Designing a minibinder for a MarR family regulator

The target is a MarR family winged helix-turn-helix transcriptional regulator from Paenarthrobacter, possibly one domain of it: MPDAIKSNLQAEINGRLTTLVNRANSLIIESVNEALQDFELTPTQYASLAMLGCNQGISSAKLARLVNVTPQSMGTIVSKFEERALVTRQPAEIHSRVMTLTLTKQGFKLMQAADDAVRIIERRITGSFSQAEIELFKALLRRIGDTETV

The starting binder has 94 residues: SILEKAMDYFDEQLEEEGKESFDEFQYDTGIYIIYEYFNENGDDGKFSKESFIETIEDYFKGDDDDEEDKEYYKFLKNVLIKAVDKVYEDLKNQ

In silico complex, binder last:
């Protein structure tokens, strides 16, 4: 393949949305991991605490769906949270055989501190964007996530 | 209730299948799937095997697919379907 054609193909691949999104995701995950290191949380563990904070009293199965992991993976995460006294498990008031999760005061404080650190990363990522650009970018990402055939 | 019977039959079927490696979260997942399905579709016997299977499948569409989850899914699905089949038989004989 001629050198000019190889250079054009590389430029096309580097400009594709799939390439750009993958590179952005890798940078974001690396940055979030660094911010979360002092809290001894992975990004998924942080997302789980944050989501539980927004949805107190849900089952581990529901939490797994909200953060897009399997029930077995969430079971491991919740077990570690219980060992750290960040979460308790109790029967649901509406049905005693359904087990629900609740953040402890310690879990809520840890989640808030971790969220503050993650928000610093968020501000750095969007610091050069206008508010209109931020809203458009979020809207486009949501439309991608809603696509059934991706 | 039909919900309670389904949960009781789930327990019975687990004992019959000889569950040994189900931890508390794997068990709670099975219980919650039964709860969610009947809470959305009514505790009155107006449910279908197809819609129940769809509910089970939704819980295993996560991004972290691995071989152990596939074996757990197959076992859980089998136990849940057998438990609901027993509920169907109870309703048919009433």
């Amino acid at each position: 393949m001629p050198d000019a054609i190889k250079s054009n193909l590389q430029a096309e691949i580097n400009g594709r949305l799939t390439t750009l999104v993958n590179r952005a995701n890798s940078l974001i995950i690396e940055s979030v991991n660094e911010a979360l290191q002092d809290f001894e949380l992975t990004p998924t563990q942080y997302a789980s605490l944050a989501m539980l904070g927004c949805n107190q009293g849900i089952s581990s199965a529901k939490l797994a769906r909200l953060v897009n992991v399997t029930p077995q993976s969430m079971g491991t995460i919740v077990s570690k949270f219980e060992e750290r006294a960040l979460v308790t498990r109790q029967p649901a008031e509406i049905h005693s055989r359904v087990m629900t999760l609740t953040l402890t005061k310690q879990g809520f404080k840890l989640m808030q501190a971790a969220d503050d650190a993650v928000r610093i990363i968020e501000r750095r990522i969007t610091g050069s964007f206008s508010q209109a650009e931020i809203e458009l970018f979020k809207a486009l990402l949501r439309r991608i996530g809603d696509t059934e055939t991706v | 209730s039909i919900l309670e019977k389904a949960m009781d039959y789930f327990d019975e079927q687990l004992e019959e299948e000889g569950k040994e490696s189900f931890d508390e979260f794997q068990y709670d997942t099975g219980i919650y799937i039964i709860y969610e399905y009947f809470n959305e579709n009514g505790d009155d016997g107006k449910f279908s095997k197809e819609s129940f299977i769809e509910t089970i499948e939704d819980y295993f569409k996560g991004d972290d697919d691995d071989e152990e989850d596939k074996e757990y899914y197959k076992f859980l699905k089998n136990v849940l379907i057998k438990a609901v089949d027993k509920v169907y038989e109870d309703l048919k004989n009433q």

The site includes the target's helical residues S60 to K62, R65 and P71 to E82, strand residues R89 and M99, and loops around T70 and R97. The binder lays helix 2 across the middle. Its helix 1 meets target H95 and R97, while helix 3, the following loop and helix 4 cover target R65 to Q72. All structures and outcomes here are computed, and nothing is measured in the lab.

Each round mutates the running best, initially the starting binder. Mutations always refer to binder residues.

Would Q26->R + D28->I + D58->N + E68->V be a gain or a loss for binding? A large predicted loss. Binder D28 forms a salt bridge with target R89 and rests against M99, while the other three only graze the target. The variant has no reliable placement. Isoleucine cannot pair with arginine, which makes D28->I a suspect, though four simultaneous mutations leave the cause open.

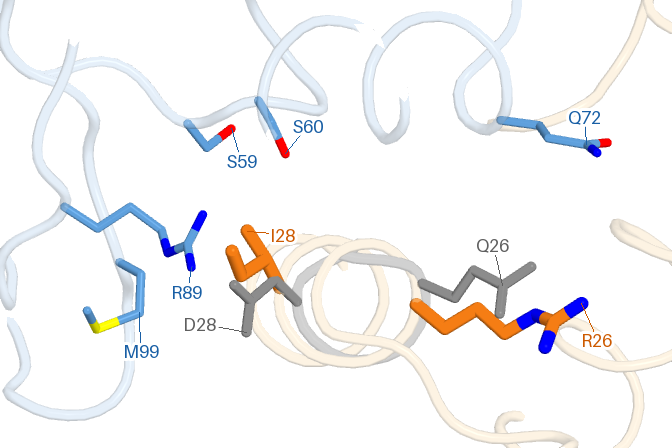
D28->I and Q26->R with target S59, S60, Q72, R89 and M99; old side chains are gray, new ones orange and target residues blue. Each close-up shows one of several predicted models, with close polar atoms joined by dashes; the text follows the consensus of the predictions, so the two can differ.

Can I order Y27->R + Y59->R + G62->N without worrying about losing binding? No, predicted binding drops. Position 27 gives up its hydrogen bond to target R97, and N62 finds no lasting partner. Binder Y59 lies against target A61 and R65, whereas arginine there brings one positive charge up to another, probably a poor match.

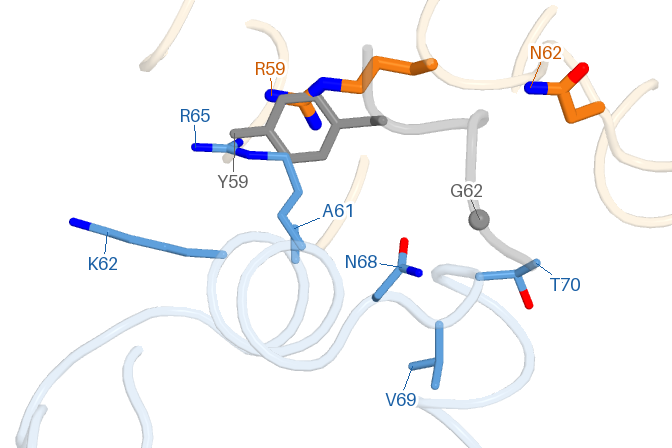
Y59->R and G62->N with target A61, K62, R65, N68, V69 and T70.

What happens to binding if we go with E24->R + F25->R + D64->F + E68->R? It is predicted to weaken. Binder R24 still touches target R89, but the salt bridge is gone. R25 trades the ring's packing on target V78 and R89 for hydrogen bonds to G75 and T76. In the binder's loop, F64 cannot make the aspartate's hydrogen bonds to target T70 and S73, and R68 has no stable contact.

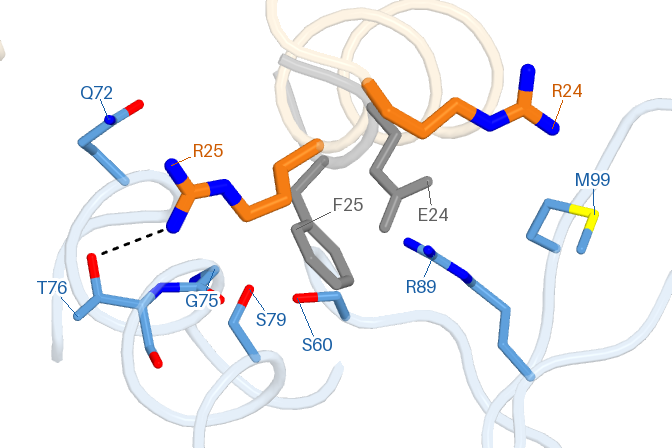
F25->R and E24->R with target S60, Q72, G75, T76, S79, R89 and M99.

Does F25->D + Y32->E + Y35->F + D69->S damage the interface? Yes, modelled binding suffers. Two rings on helix 2 become acids with less reach: D25 keeps only target G75, and E32 keeps S59 and A61 but loses K62 and V98. Binder S69 drops the hydrogen bond to target T70. F35 preserves the tyrosine's contacts and adds target I94, so it seems the least likely culprit.

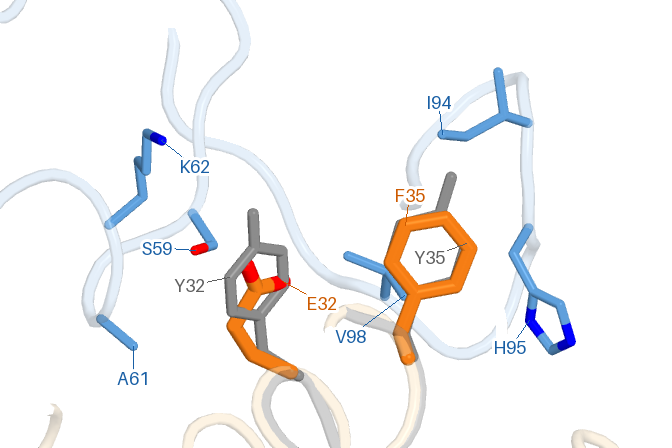
Y32->E and Y35->F with target S59, A61, K62, I94, H95 and V98.

Is Y27->W + Y59->Q + D64->N + D69->L a gain or a loss? A heavy loss in the prediction. The original residues hydrogen-bond to target R97 (Y27), cover A61 and R65 (Y59), and hydrogen-bond to T70 (D64 and D69). Disturbing these together may be too much, but the variant's position is too uncertain to read new contacts.

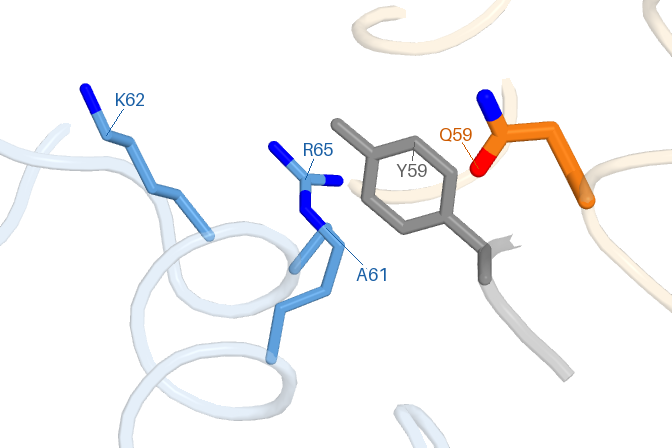
Y59->Q with target A61, K62 and R65.

Can I order F25->E + Y59->M + F60->S + D64->I and expect to keep binding? No, predicted binding falls sharply. Binder E25 gains a salt bridge to target R89 and a hydrogen bond to S60, but leaves V78. M59 retains only target R65, S60 on the binder loses target P71, and I64 merely brushes T70. The new polar contacts apparently cannot make up for all that is lost.

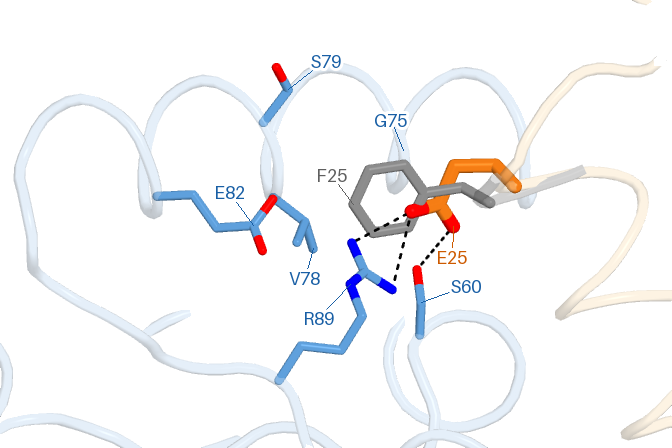
F25->E with target S60, G75, V78, S79, E82 and R89.

What happens with D11->N + Y32->W + F60->V? Computed binding gets weaker. Binder W32 touches the same four target residues as the tyrosine. However, neutral N11 loses the salt bridge to target R97, and the smaller V60 no longer reaches P71. Binder Y27 also lets go of target R97. A new salt bridge from binder E36 to target K62 does not rescue the design.

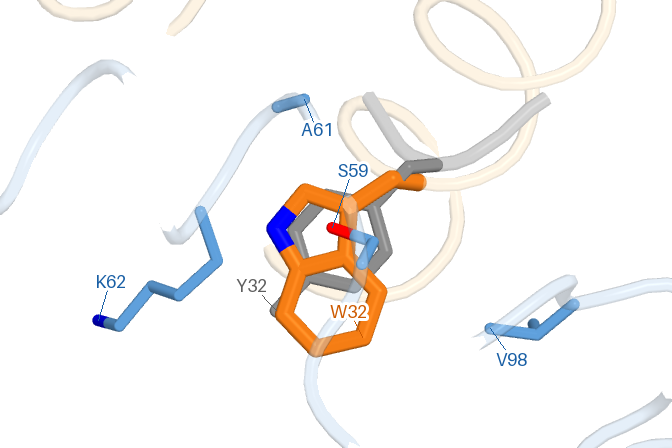
Y32->W with target S59, A61, K62 and V98.

Would L3->E + F25->D + Y32->F harm the interface? Yes, predicted binding suffers badly, and no dependable arrangement emerges. Binder L3 only skims target H95, and position 32 sheds just a hydroxyl. The most drastic change in chemistry at a close contact is at 25, where a short acid replaces the ring against target G75, V78 and R89.

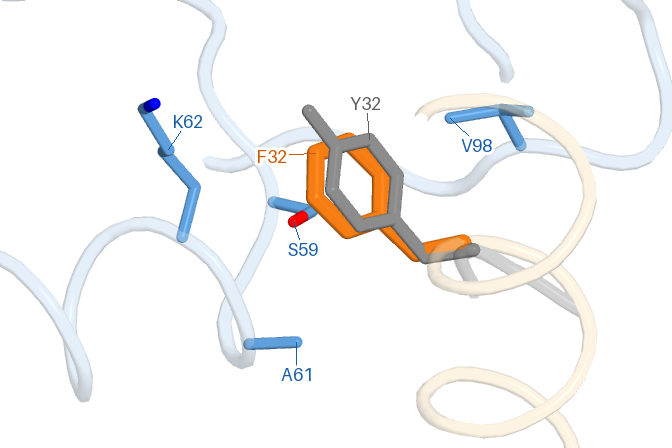
Y32->F with target S59, A61, K62 and V98.

Would E4->K + M7->Y + F25->D be a gain or a loss? A large computed loss, again without a trustworthy complex. Binder E4 hydrogen-bonds to target H95, and flexible M7 fits against H95 and R97. A reversed charge and a rigid ring may both disturb that fit. F25->D has now appeared in three losing sets, though never alone.

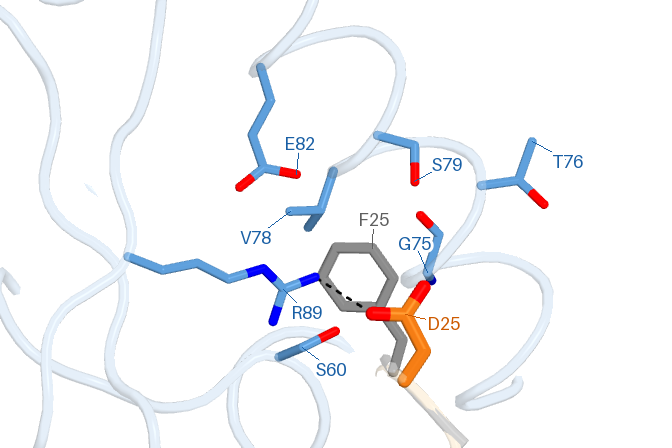
F25->D with target S60, G75, T76, V78, S79, E82 and R89.

Can I order E24->K + F60->H + I81->L without putting binding at risk? Yes, binding is predicted to improve, and this becomes the running best. Binder E24 pairs with target R89 but also sits near the like-charged E82. Lysine forms a salt bridge with E82 instead and still leans on R89, while binder F25 gains contact with E82. H60 touches target T70 and P71 only lightly, and L81 is off the interface. The new charge pair is a plausible cause, though unproven. Arginine at 24, in a different set, did not form it.

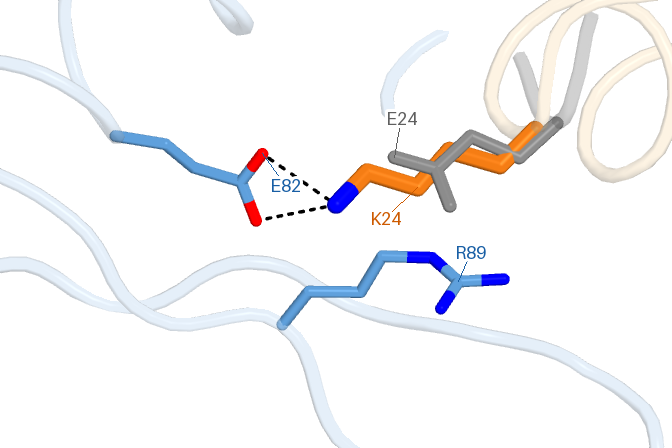
E24->K with target E82 and R89.

What happens if we add E4->D + Q26->M + Y59->L to this design? Predicted binding weakens greatly. Aspartate keeps the charge at 4 but may be too short to reach target H95. Binder Q26 barely meets target Q72, and leucine removes the ring lying on A61 and R65. With no credible placement for the variant, these effects cannot be separated.

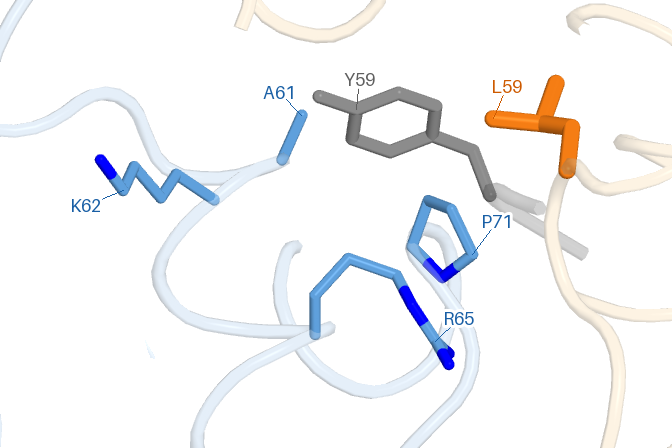
Y59->L with target A61, K62, R65 and P71, the variant overlaid on the earlier design's pose.

Does M7->F + L14->V + F25->Y + Q26->M damage the interface? Yes, severely in the prediction, which cannot settle on a complex. Binder F25 now fits against target G75, V78, S79, E82 and R89, perhaps leaving little room for a hydroxyl. Position 7 again receives a ring beside target H95 and R97. L14 has no steady target contact, but valine is a poorer helix former.

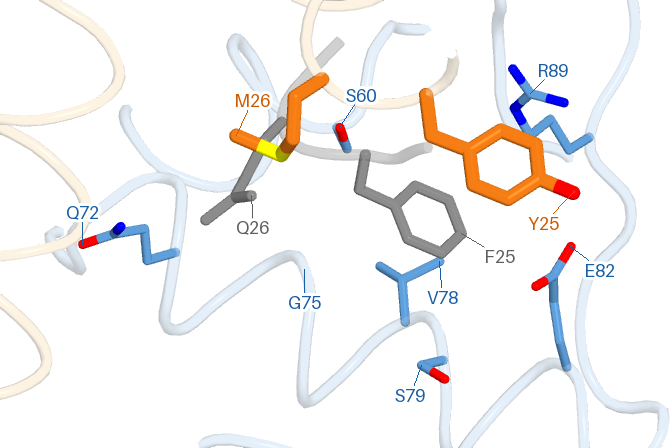
F25->Y and Q26->M with target S60, Q72, G75, V78, S79, E82 and R89, the variant overlaid on the earlier design's pose.

Is F25->A + Y32->F + Y59->R a gain or a loss? A steep predicted loss. Binder F32 keeps the tyrosine's contacts with target S59, A61 and V98. Alanine at 25, however, reaches only target G75, and arginine at 59 again faces the positive R65. Lost packing and charge repulsion are the likely explanations.

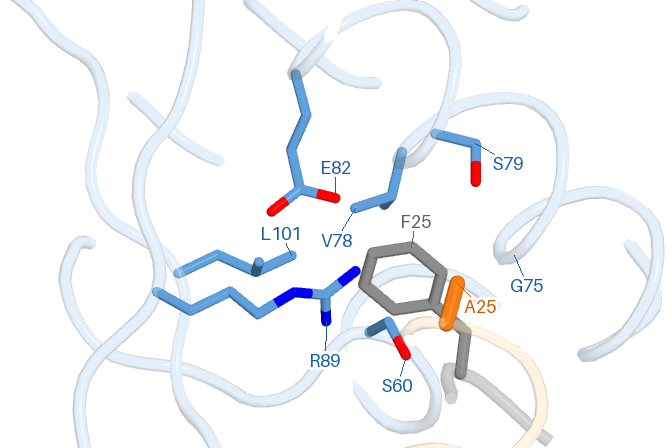
F25->A with target S60, G75, V78, S79, E82, R89 and L101.

Can I order E4->L + Y32->D + D63->S without losing binding? No, binding is expected to drop a long way, and the variant has no convincing placement. Leucine cannot make the side-chain hydrogen bond to target H95, and aspartate offers little surface to cover S59, A61 and V98. Binder D63 hydrogen-bonds to target N68, which serine may do less well.

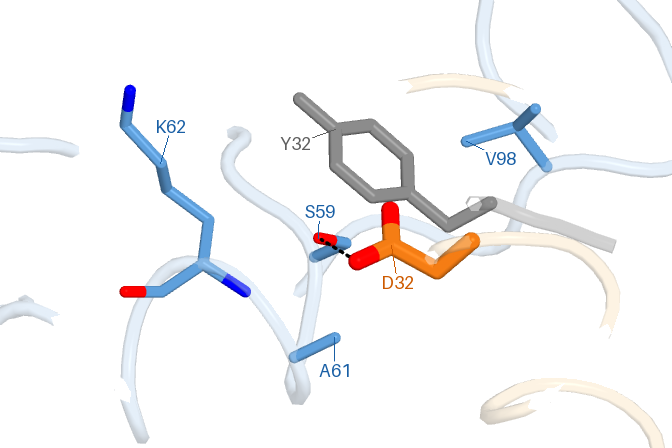
Y32->D with target S59, A61, K62 and V98.

What happens if we go with I2->L + Q13->E + Y59->L + G62->V? Predicted binding improves, giving a new running best. Binder L59 keeps target R65 but not A61, V62 just grazes T70, and positions 2 and 13 have no steady target contact. Elsewhere, binder M7 gains a backbone hydrogen bond to target R97 and H60 settles on P71, while F25 and Y32 lose some packing. The contacts do not clearly explain the gain. Y59->L also belonged to a heavily losing set, so its companions evidently matter.

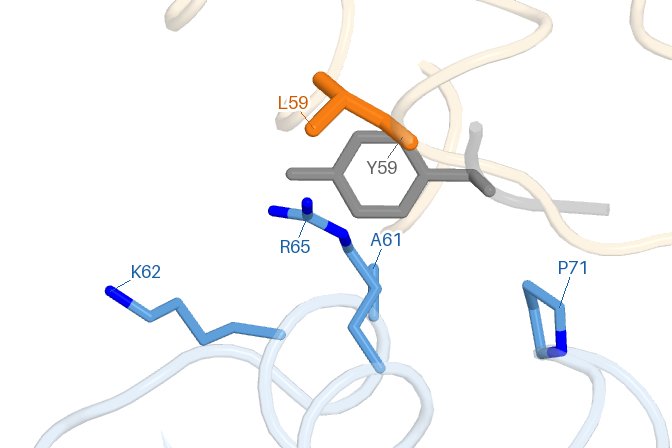
Y59->L with target A61, K62, R65 and P71.

The best design overall carries E24->K + F60->H + I81->L and I2->L + Q13->E + Y59->L + G62->V. It has a confidently modelled interface and is predicted to bind far better than the start: SLLEKAMDYFDEELEEEGKESFDKFQYDTGIYIIYEYFNENGDDGKFSKESFIETIEDLHKVDDDDEEDKEYYKFLKNVLLKAVDKVYEDLKNQ

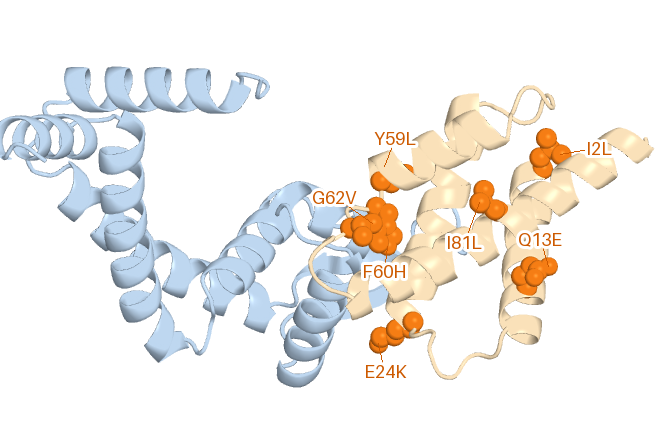
The whole final complex, with the target pale blue, the binder pale orange and side chains that differ from the start as orange spheres.

What does this target want? Since the mutations always come in groups, the lessons are inferences. The predictions favor a core on binder helix 2, with F25 against target G75, V78 and S79, Y32 against S59, A61 and K62, and an aromatic ring at 35 against I94, H95 and V98. Every set that replaces F25 or Y32 fares worse, even with another ring.

Around that core, the predictions favor matched charges: binder D8 and D11 for target R97, D28 for R89, D58 for R65 and K24 for E82. They also favor keeping binder E4 and M7 at target H95, Y27 at R97 and D69 at T70. Leucine or tyrosine at 59 can cover target R65, and a ring at 60, histidine or phenylalanine, can reach P71.

The changes to avoid, on these predictions, are arginine facing target R65, small or charged residues at binder position 25, acids at 32, rings at 7, and removing the acids that pair with the target's arginines.